# Designing a minibinder against a Calothrix phage tail assembly protein

A proline on a helical stretch of the target is the landmark of this site: three side chains from one helix of the starting binder rest against it. The target is a phage tail assembly protein from unclassified Calothrix, and the sequence shown may be only one domain of it. The binder is a 67-residue minibinder. The structures and binding changes described here are all a computational model's predictions; none of them was observed in an experiment.

Target: MLTTEFEFTLPRGLMDEERVIHRHGVMRLATAKDEIIVQKDRRTQDSPAYGTLVMFSQVILKLGNLSQITPEQLENLFSFDLSYLREFYDRINQQGNAQIPVICPSCNHKFRQELMLSGEL

Starting design: QRLRLPPFFFDEESRERYAAYDEALDYIESGDIAGIRAAAERVKKYAGSSFFFILYQYLLRVLREAQ

Folding the sequences together gives this model.
């Protein structure tokens, strides 16, 4: 049985416009479509850190009582919470696929190709 | 049924990854090309993760355009 949703608790929490703190959330496993959307977003190309926010807006299913989770709302994350979420993301996407061979031609192939192209220049 | 991961905590490897990512962002913001080159070397080994991959590709693009 594959688990695809994982509960997390932000160390500090996200403050919304009404100054309410949201700490408890659920993140789902990312898909190749999620990766494509992030890489095509113009804001990712202007700022690699913004790509992090775009990804989280797609894969975070719940964060406190927020009605919507958008990259613009996530701009208010404390930097420590961003670092936490990056590690959490990496762990669930690597560990959650441990029992099913994950052949992600897009993710793995693109990773290798871009490293080779950049290293060649 | 649902896998609960432990709360976030620092370990030696996590500290290095946080420092490498943050350092790179600082050099990008300042436009320090020598710093960007050093940051690219530092983050290269972490580019197996999606976010470090995006960062690494950005650093290399900046270096290429600065030639």
């Amino acid at each position: 049985m594959l688990t695809t949703e994982f509960e997390f608790t932000l160390p500090r929490g996200l403050m919304d416009e009404e100054r309410v703190i949201h700490r408890h959330g659920v993140m789902r496993l990312a898909t190749a479509k999620d990766e494509i959307i992030v890489q095509k977003d113009r804001r990712t190309q202007d700022s690699p850190a913004y790509g992090t926010l775009v990804m989280f807006s797609q894969v975070i299913l719940k964060l406190g009582n927020l009605s919507q989770i958008t990259p613009e709302q996530l701009e208010n994350l404390f930097s420590f919470d961003l670092s936490y979420l990056r590690e959490f993301y990496d762990r669930i996407n690597q560990q959650g696929n441990a029992q099913i061979p994950v052949i992600c031609p897009s993710c793995n192939h693109k990773f290798r190709q871009e490293l080779m192209l950049s290293g060649e220049l | 049924q649902r896998l609960r991961l432990p709360p976030f905590f620092f370990d030696e490897e996590s500290r290095e990854r946080y420092a490498a990512y943050d350092e790179a962002l600082d050099y990008i913001e300042s436009g320090d090309i020598a710093g960007i080159r050093a940051a690219a070397e530092r983050v290269k080994k972490y580019a197996g993760s999606s976010f470090f991959f995006i960062l690494y590709q950005y650093l290399l693009r900046v270096l290429r355009e600065a030639q």

The landmark is the target's Pro48, and the binder's Ile54, Leu55 and Tyr58 pack against it. Nearby, binder Phe51 sits among target Thr52, Met55, Phe56, Arg86 and Tyr89, while binder Ser50 hydrogen-bonds to target Glu35. On the binder's first helix, Arg17 forms a salt bridge with target Glu87, Tyr18 packs on Ser83 and Glu87, Tyr21 packs on Arg86, and Leu25 packs on Ala49. Each trial is compared with the reference, meaning the best design so far.

## 1. Tyrosine 21 to arginine

Swapping in tyrosine 21 to arginine is predicted to leave the binder a much weaker binder of the target. In the reference, Tyr21 lies on the first helix and packs against target Arg86. The model cannot place the variant reliably, so its new contacts are unknown. A likely reason is that arginine gives up the aromatic ring and brings a second positive charge towards Arg86. The reference stays as it is.

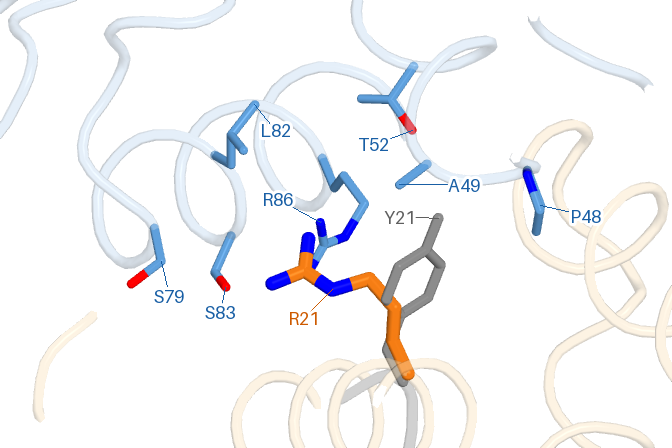
Close-up of tyrosine 21 to arginine, old side chain gray, new one orange and target residues blue, including Ala49, Thr52 and Arg86, with the variant laid onto the earlier design's pose. Here and below, any dashes link polar atoms that lie close in one sampled model; a bond that most other predictions lack is treated as absent in the text.

## 2. Isoleucine 54 to phenylalanine

For the isoleucine 54 to phenylalanine variant, the predicted binding affinity declines sharply. Ile54, on the third helix, packs on target Thr44 and Pro48. The variant has no dependable modelled pose to compare. Phenylalanine is just as greasy but larger, so the space beside Pro48 may not accommodate it. The reference is kept.

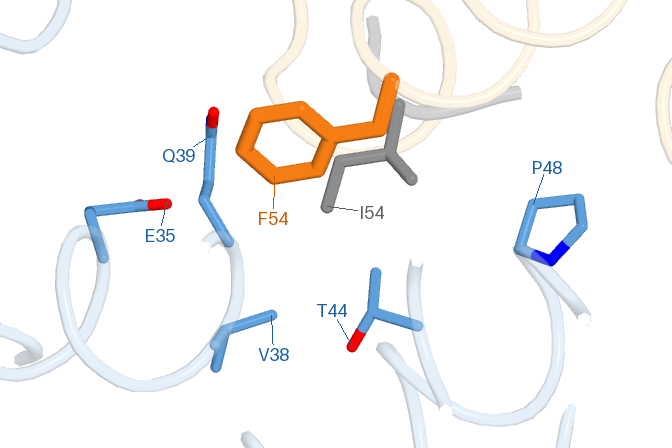
Close-up of isoleucine 54 to phenylalanine near target Val38, Gln39, Thr44 and Pro48, with the variant laid onto the earlier design's pose.

## 3. Tyrosine 21 to arginine, serine 50 to phenylalanine

Per the model, tyrosine 21 to arginine with serine 50 to phenylalanine probably impairs recognition of the target, and by a wide margin. The pair gives up Tyr21's packing on target Arg86 and Ser50's hydrogen bond to target Glu35. What replaces them is unclear, because the predicted placement is unreliable. The arginine mutation had already scored poorly alone, so this trial says little about phenylalanine at position 50. The reference does not change.

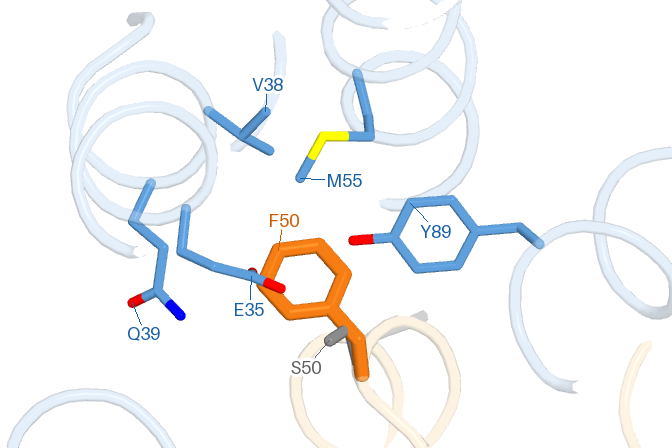
Close-up of serine 50 to phenylalanine near target Glu35, Val38, Gln39, Met55 and Tyr89, with the variant laid onto the earlier design's pose.

## 4. Glutamine 1 to leucine, leucine 5 to arginine

Model output for glutamine 1 to leucine with leucine 5 to arginine: severely impaired binding to the target. Both positions are in the binder's leading loop, and neither holds a lasting target contact in the reference. The variant's own pose is uncertain. The contacts therefore do not explain the size of the drop, and the two mutations cannot be separated. The earlier design remains the reference.

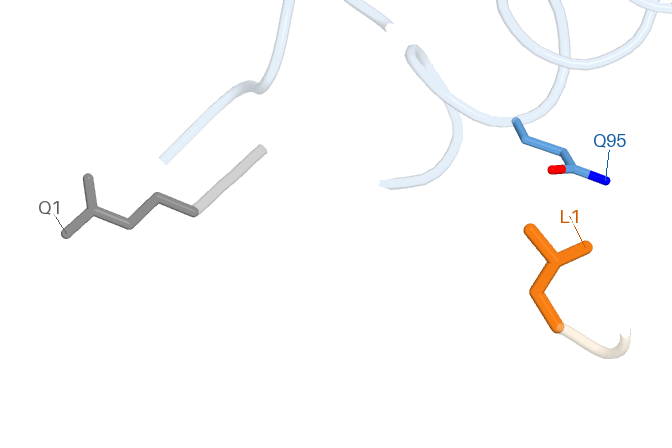
Close-up of glutamine 1 to leucine with target Gln95, the variant laid onto the earlier design's pose.

## 5. Tyrosine 21 to leucine

If we introduce tyrosine 21 to leucine, what we will see, by prediction, is much looser binding. The starting point is again Tyr21 packed on target Arg86, and again the variant's pose cannot be trusted in detail. Leucine carries no charge, so repulsion from Arg86 cannot be the reason here. Loss of the aromatic ring, which arginine also lacks, is a plausible common cause. The reference holds.

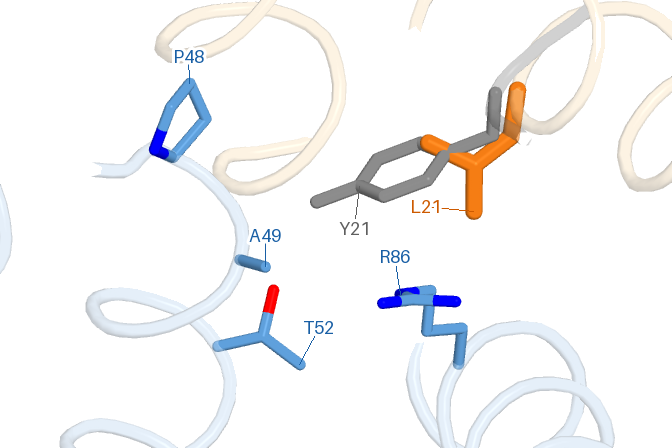
Close-up of tyrosine 21 to leucine with target Pro48, Ala49, Thr52 and Arg86.

## 6. Tyrosine 21 to arginine, phenylalanine 53 to leucine

Swapping in tyrosine 21 to arginine with phenylalanine 53 to leucine is predicted to leave the binder a much weaker binder of the target. Phe53, on the third helix, only grazes target Gln39, whereas Tyr21 packs on Arg86. No firm pose emerges for the double variant. The loss at position 21 may be enough to account for the result, which leaves leucine 53 untested in its own right. The reference is unaltered.

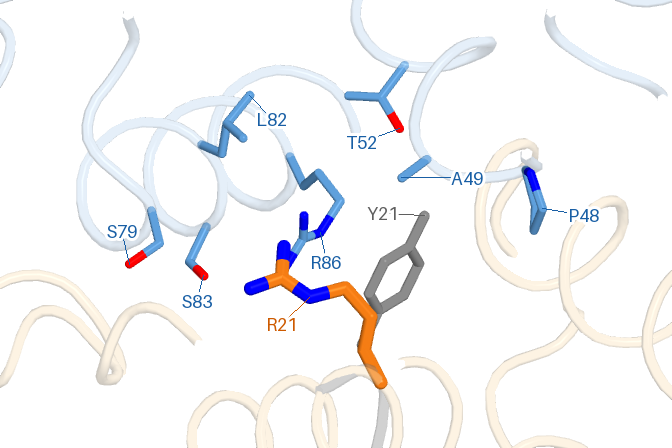
Close-up of tyrosine 21 to arginine near target Thr52, Ser79, Leu82, Ser83 and Arg86, with the variant laid onto the earlier design's pose.

## 7. Arginine 17 to asparagine, tyrosine 58 to methionine

For the arginine 17 to asparagine, tyrosine 58 to methionine variant, the predicted binding affinity declines steeply. Arg17 forms a salt bridge with target Glu87, although it also sits near the like-charged Arg91. Tyr58 packs on target Pro48. The new contacts cannot be read with confidence. Asparagine has no charge to pair with Glu87, which may contribute, but the trial does not show which mutation matters more. The reference carries on.

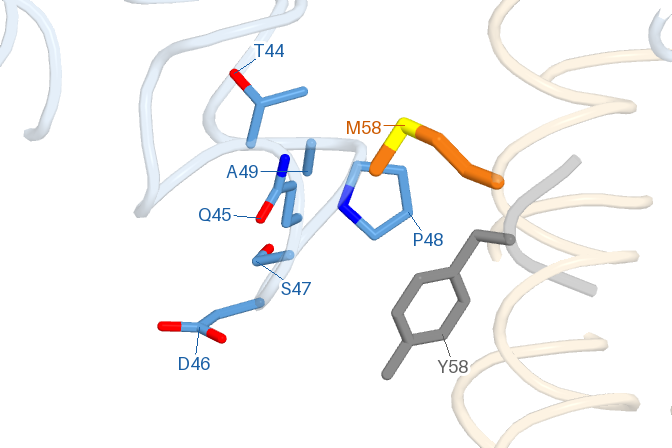
Close-up of tyrosine 58 to methionine near target Thr44, Gln45, Pro48 and Ala49, with the variant laid onto the earlier design's pose.

## 8. Phenylalanine 10 to alanine, glutamine 57 to leucine

Per the model, phenylalanine 10 to alanine with glutamine 57 to leucine probably impairs recognition of the target, by a clear though not extreme amount. Phe10 is in the loop before the first helix and Gln57 is on the third helix. Neither keeps a steady contact with the target, and the variant's placement is doubtful. The contacts offer no explanation. The reference stands.

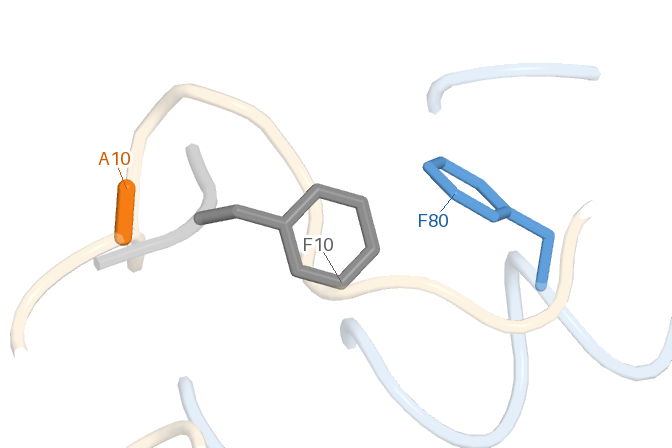
Close-up of phenylalanine 10 to alanine with target Phe80.

## 9. Phenylalanine 51 to tyrosine, phenylalanine 53 to valine

Model output for phenylalanine 51 to tyrosine with phenylalanine 53 to valine: strongly impaired binding to the target. Phe51 is one of the most heavily engaged residues, touching target Thr52, Met55, Phe56, Arg86 and Tyr89, while Phe53 merely brushes Gln39. The model settles on no clear pose for the variant. Tyrosine's added polar hydroxyl may suit this largely buried spot badly, but valine 53 could share the blame. The reference is retained.

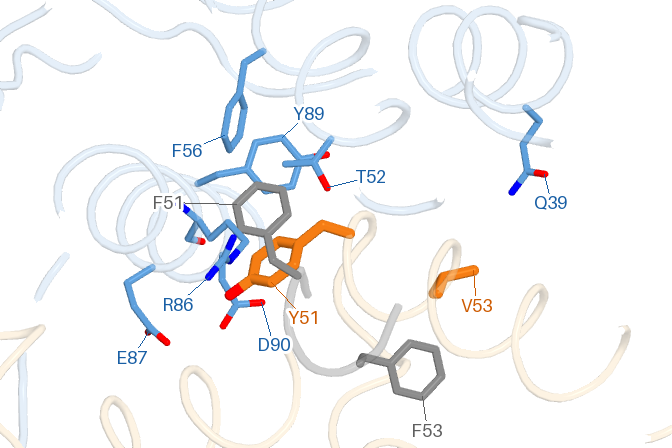
Close-up of phenylalanine 51 to tyrosine and phenylalanine 53 to valine with target Gln39, Thr52, Phe56, Arg86 and Tyr89.

## 10. Proline 7 to aspartate, serine 50 to phenylalanine

If we introduce proline 7 to aspartate with serine 50 to phenylalanine, what we will see, by prediction, is much tighter binding. Loop residue Pro7 had touched target Tyr84 only lightly, and Asp7 has no lasting contact. At position 50, the hydrogen bond to target Glu35 gives way to packing on Glu35, Val38, Gln39 and Met55, and the whole pose shifts. The larger nonpolar surface of phenylalanine probably helps, though this trial alone cannot divide the credit. The double variant becomes the new reference.

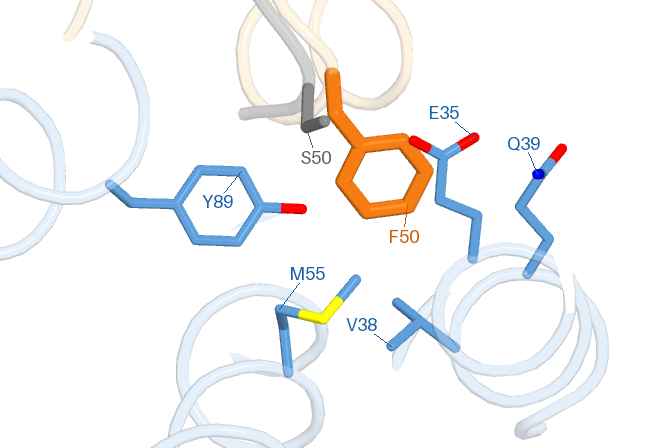
Close-up of serine 50 to phenylalanine with target Glu35, Val38, Gln39, Met55 and Tyr89, the old binder laid onto the new pose.

## 11. Leucine 5 to tyrosine, tyrosine 21 to arginine

Swapping in leucine 5 to tyrosine with tyrosine 21 to arginine is predicted to leave the binder a much weaker binder of the target. In the new reference, Leu5 makes slight contact with target Phe80, and Tyr21 both packs on Arg86 and hydrogen-bonds to Thr52. The variant's pose is too uncertain to interpret. Losing the tyrosine at position 21 is again a reasonable suspect, while the effect of tyrosine 5 stays hidden. The design with Asp7 and Phe50 remains the reference.

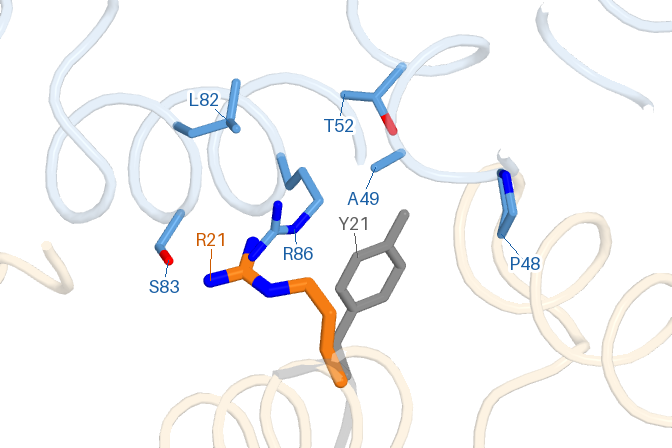
Close-up of tyrosine 21 to arginine near target Ala49, Thr52, Ser83 and Arg86, with the variant laid onto the earlier design's pose.

## 12. Glutamate 12 to proline, glutamate 65 to arginine

For the glutamate 12 to proline, glutamate 65 to arginine variant, the predicted binding affinity improves clearly. Position 12 is at the start of the first helix and position 65 is near the end of the third. Neither residue steadily contacts the target before or after, although the pose shifts. The direct contacts therefore leave the gain unexplained, and it belongs to the pair. Both mutations are carried into the new reference.

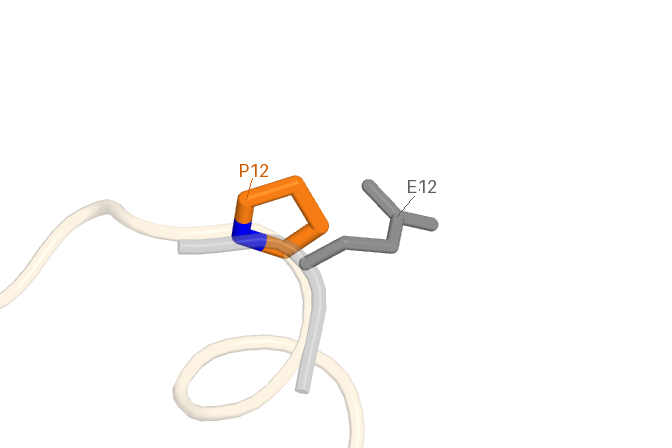
Close-up of glutamate 12 to proline, with no target residue close enough to be drawn.

## 13. Isoleucine 54 to valine, tyrosine 58 to glutamine

Per the model, isoleucine 54 to valine with tyrosine 58 to glutamine probably impairs recognition of the target severely. Val54 still packs on target Pro48, as Ile54 did. Gln58 also keeps its touch on Pro48, and its side chain hydrogen-bonds to the backbone of target Gln45. With those contacts largely preserved, the drop is not explained by them. One possibility is that both replacements offer less nonpolar surface. The reference is not replaced.

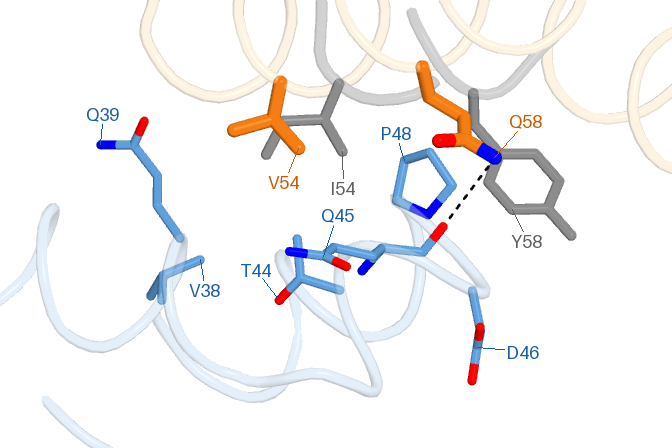
Close-up of tyrosine 58 to glutamine and isoleucine 54 to valine with target Val38, Gln39, Thr44, Gln45 and Pro48.

## 14. Tyrosine 21 to arginine

Model output for tyrosine 21 to arginine: drastically impaired binding to the target. This time the variant's contacts can be read. Arg21 still packs on target Arg86 and hydrogen-bonds to Ser83, but it places like charges close together and loses the hydrogen bond to Thr52. Elsewhere, binder Asp22 loses its salt bridge with Arg86 and Leu25 its packing on Ala49, while Tyr18 gains a hydrogen bond to Glu87. Repulsion between the two arginines probably contributes. The reference persists.

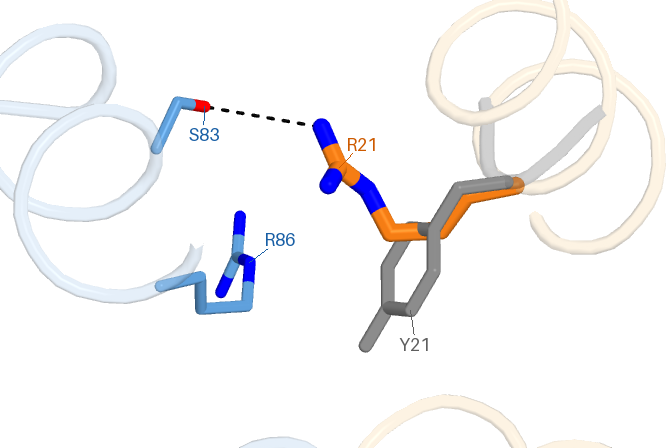
Close-up of tyrosine 21 to arginine with target Ser83 and Arg86, the old binder laid onto the new pose.

## 15. Phenylalanine 50 to serine

If we introduce phenylalanine 50 to serine, what we will see, by prediction, is far looser binding. Phe50 packs on target Glu35, Val38, Gln39 and Met55. Ser50 makes only faint contact with Glu35, Met55 and Tyr89. The small polar side chain probably cannot replace the lost nonpolar packing. Because this mutation is made alone, it shows that the model relies heavily on phenylalanine here. The reference keeps Phe50.

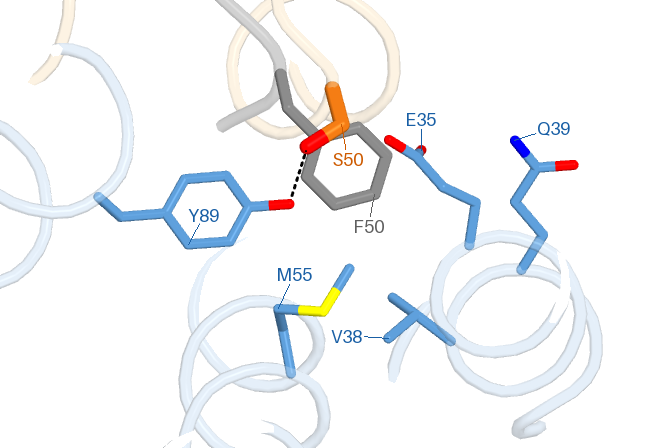
Close-up of phenylalanine 50 to serine with target Glu35, Val38, Gln39, Met55 and Tyr89.

## 16. Arginine 17 to tyrosine, tyrosine 18 to valine

Swapping in arginine 17 to tyrosine with tyrosine 18 to valine is predicted to leave the binder a much weaker binder of the target. Arg17 pairs with target Glu87 despite the nearby Arg91, and Tyr18 packs on Ser83 and Glu87. The variant's binding mode is unresolved. Tyrosine 17 cannot supply the positive charge that Glu87 pairs with, a likely cost, but the share due to valine 18 is unknown. The reference remains in place.

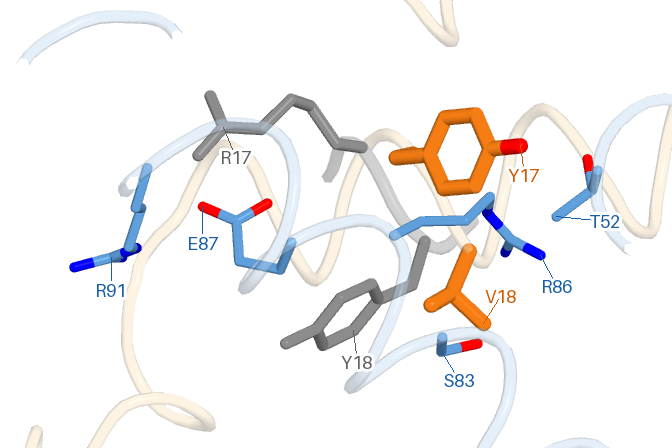
Close-up of arginine 17 to tyrosine and tyrosine 18 to valine near target Ser83, Arg86, Glu87 and Arg91, with the variant laid onto the earlier design's pose.

## 17. Tyrosine 21 to histidine

For the tyrosine 21 to histidine variant, the predicted binding affinity declines, plainly but not drastically. His21 still packs on target Arg86 and adds a hydrogen bond to it. It gives up the hydrogen bond to Thr52, and binder Leu25 no longer packs on Ala49. Histidine keeps an aromatic ring, but a smaller and more polar one, which may be only a partial substitute. The reference keeps Tyr21.

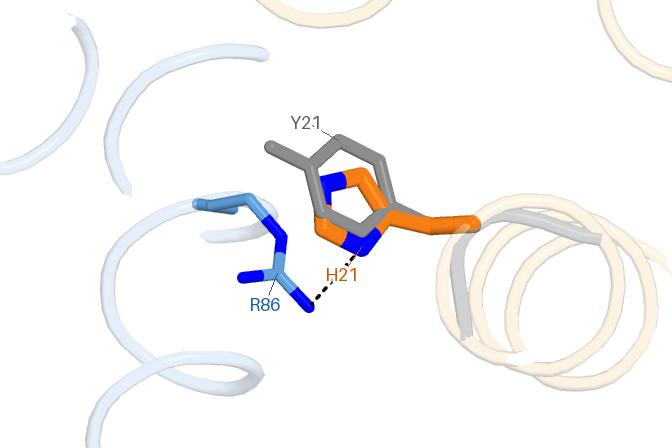
Close-up of tyrosine 21 to histidine with target Arg86, the old binder laid onto the new pose.

## 18. Phenylalanine 9 to alanine

Per the model, phenylalanine 9 to alanine probably enhances recognition of the target by a clear step. Loop residue Phe9 had packed on target Tyr84, Glu87, Phe88 and Arg91, while Ala9 touches Phe80 and Tyr84. The pose shifts, and binder Arg2 now packs on target Glu5 and Glu7 and forms a salt bridge with Glu5. That new pairing of opposite charges may outweigh the packing lost at position 9. The alanine variant becomes the reference.

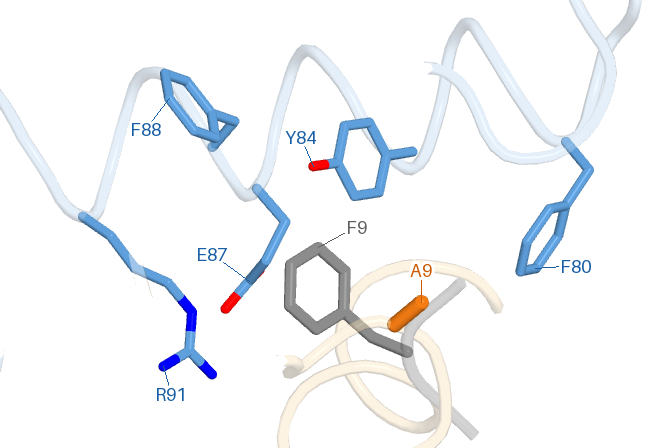
Close-up of phenylalanine 9 to alanine with target Phe80, Tyr84, Glu87, Phe88 and Arg91.

## The final design

The last reference is the best design overall, and its predicted binding is far stronger than that of the start. It carries Asp7, Ala9, Pro12, Phe50 and Arg65.

Final design: QRLRLPDFAFDPESRERYAAYDEALDYIESGDIAGIRAAAERVKKYAGSFFFFILYQYLLRVLRRAQ

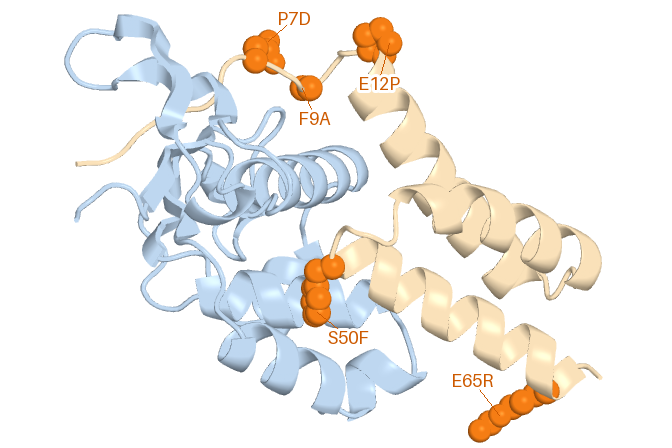
The whole final complex, target pale blue and binder pale orange, with the side chains that differ from the start as orange spheres.

## What this target wants from a binder

The predictions favor a nonpolar third helix set against target Pro48 and its neighbors. Position 50 wants phenylalanine, and returning it to serine alone is costly. Position 51 appears to want phenylalanine too, though tyrosine was tried only alongside a change at 53. Position 54 favors isoleucine: phenylalanine alone does badly, and valine was tried only with a change at 58. Tyrosine is the safest choice at 58, since methionine and glutamine both appear in losing pairs.

On the first helix, position 21 gives the clearest lesson. Tyrosine suits the place beside target Arg86 and Thr52, whereas arginine, leucine and histidine are all predicted to be worse, histidine least severely. Arginine 17 and tyrosine 18 look worth keeping, with doubt, because they were changed only in combinations.

In the leading loop, a small residue at 9 is favored, along with a pose that lets Arg2 reach the acidic Glu5. The predictions advise against placing positive charge beside Arg86 or trading nonpolar packing for small polar groups near Val38 and Met55. The gain from Pro12 and Arg65 is best treated as a joint effect whose cause is unknown.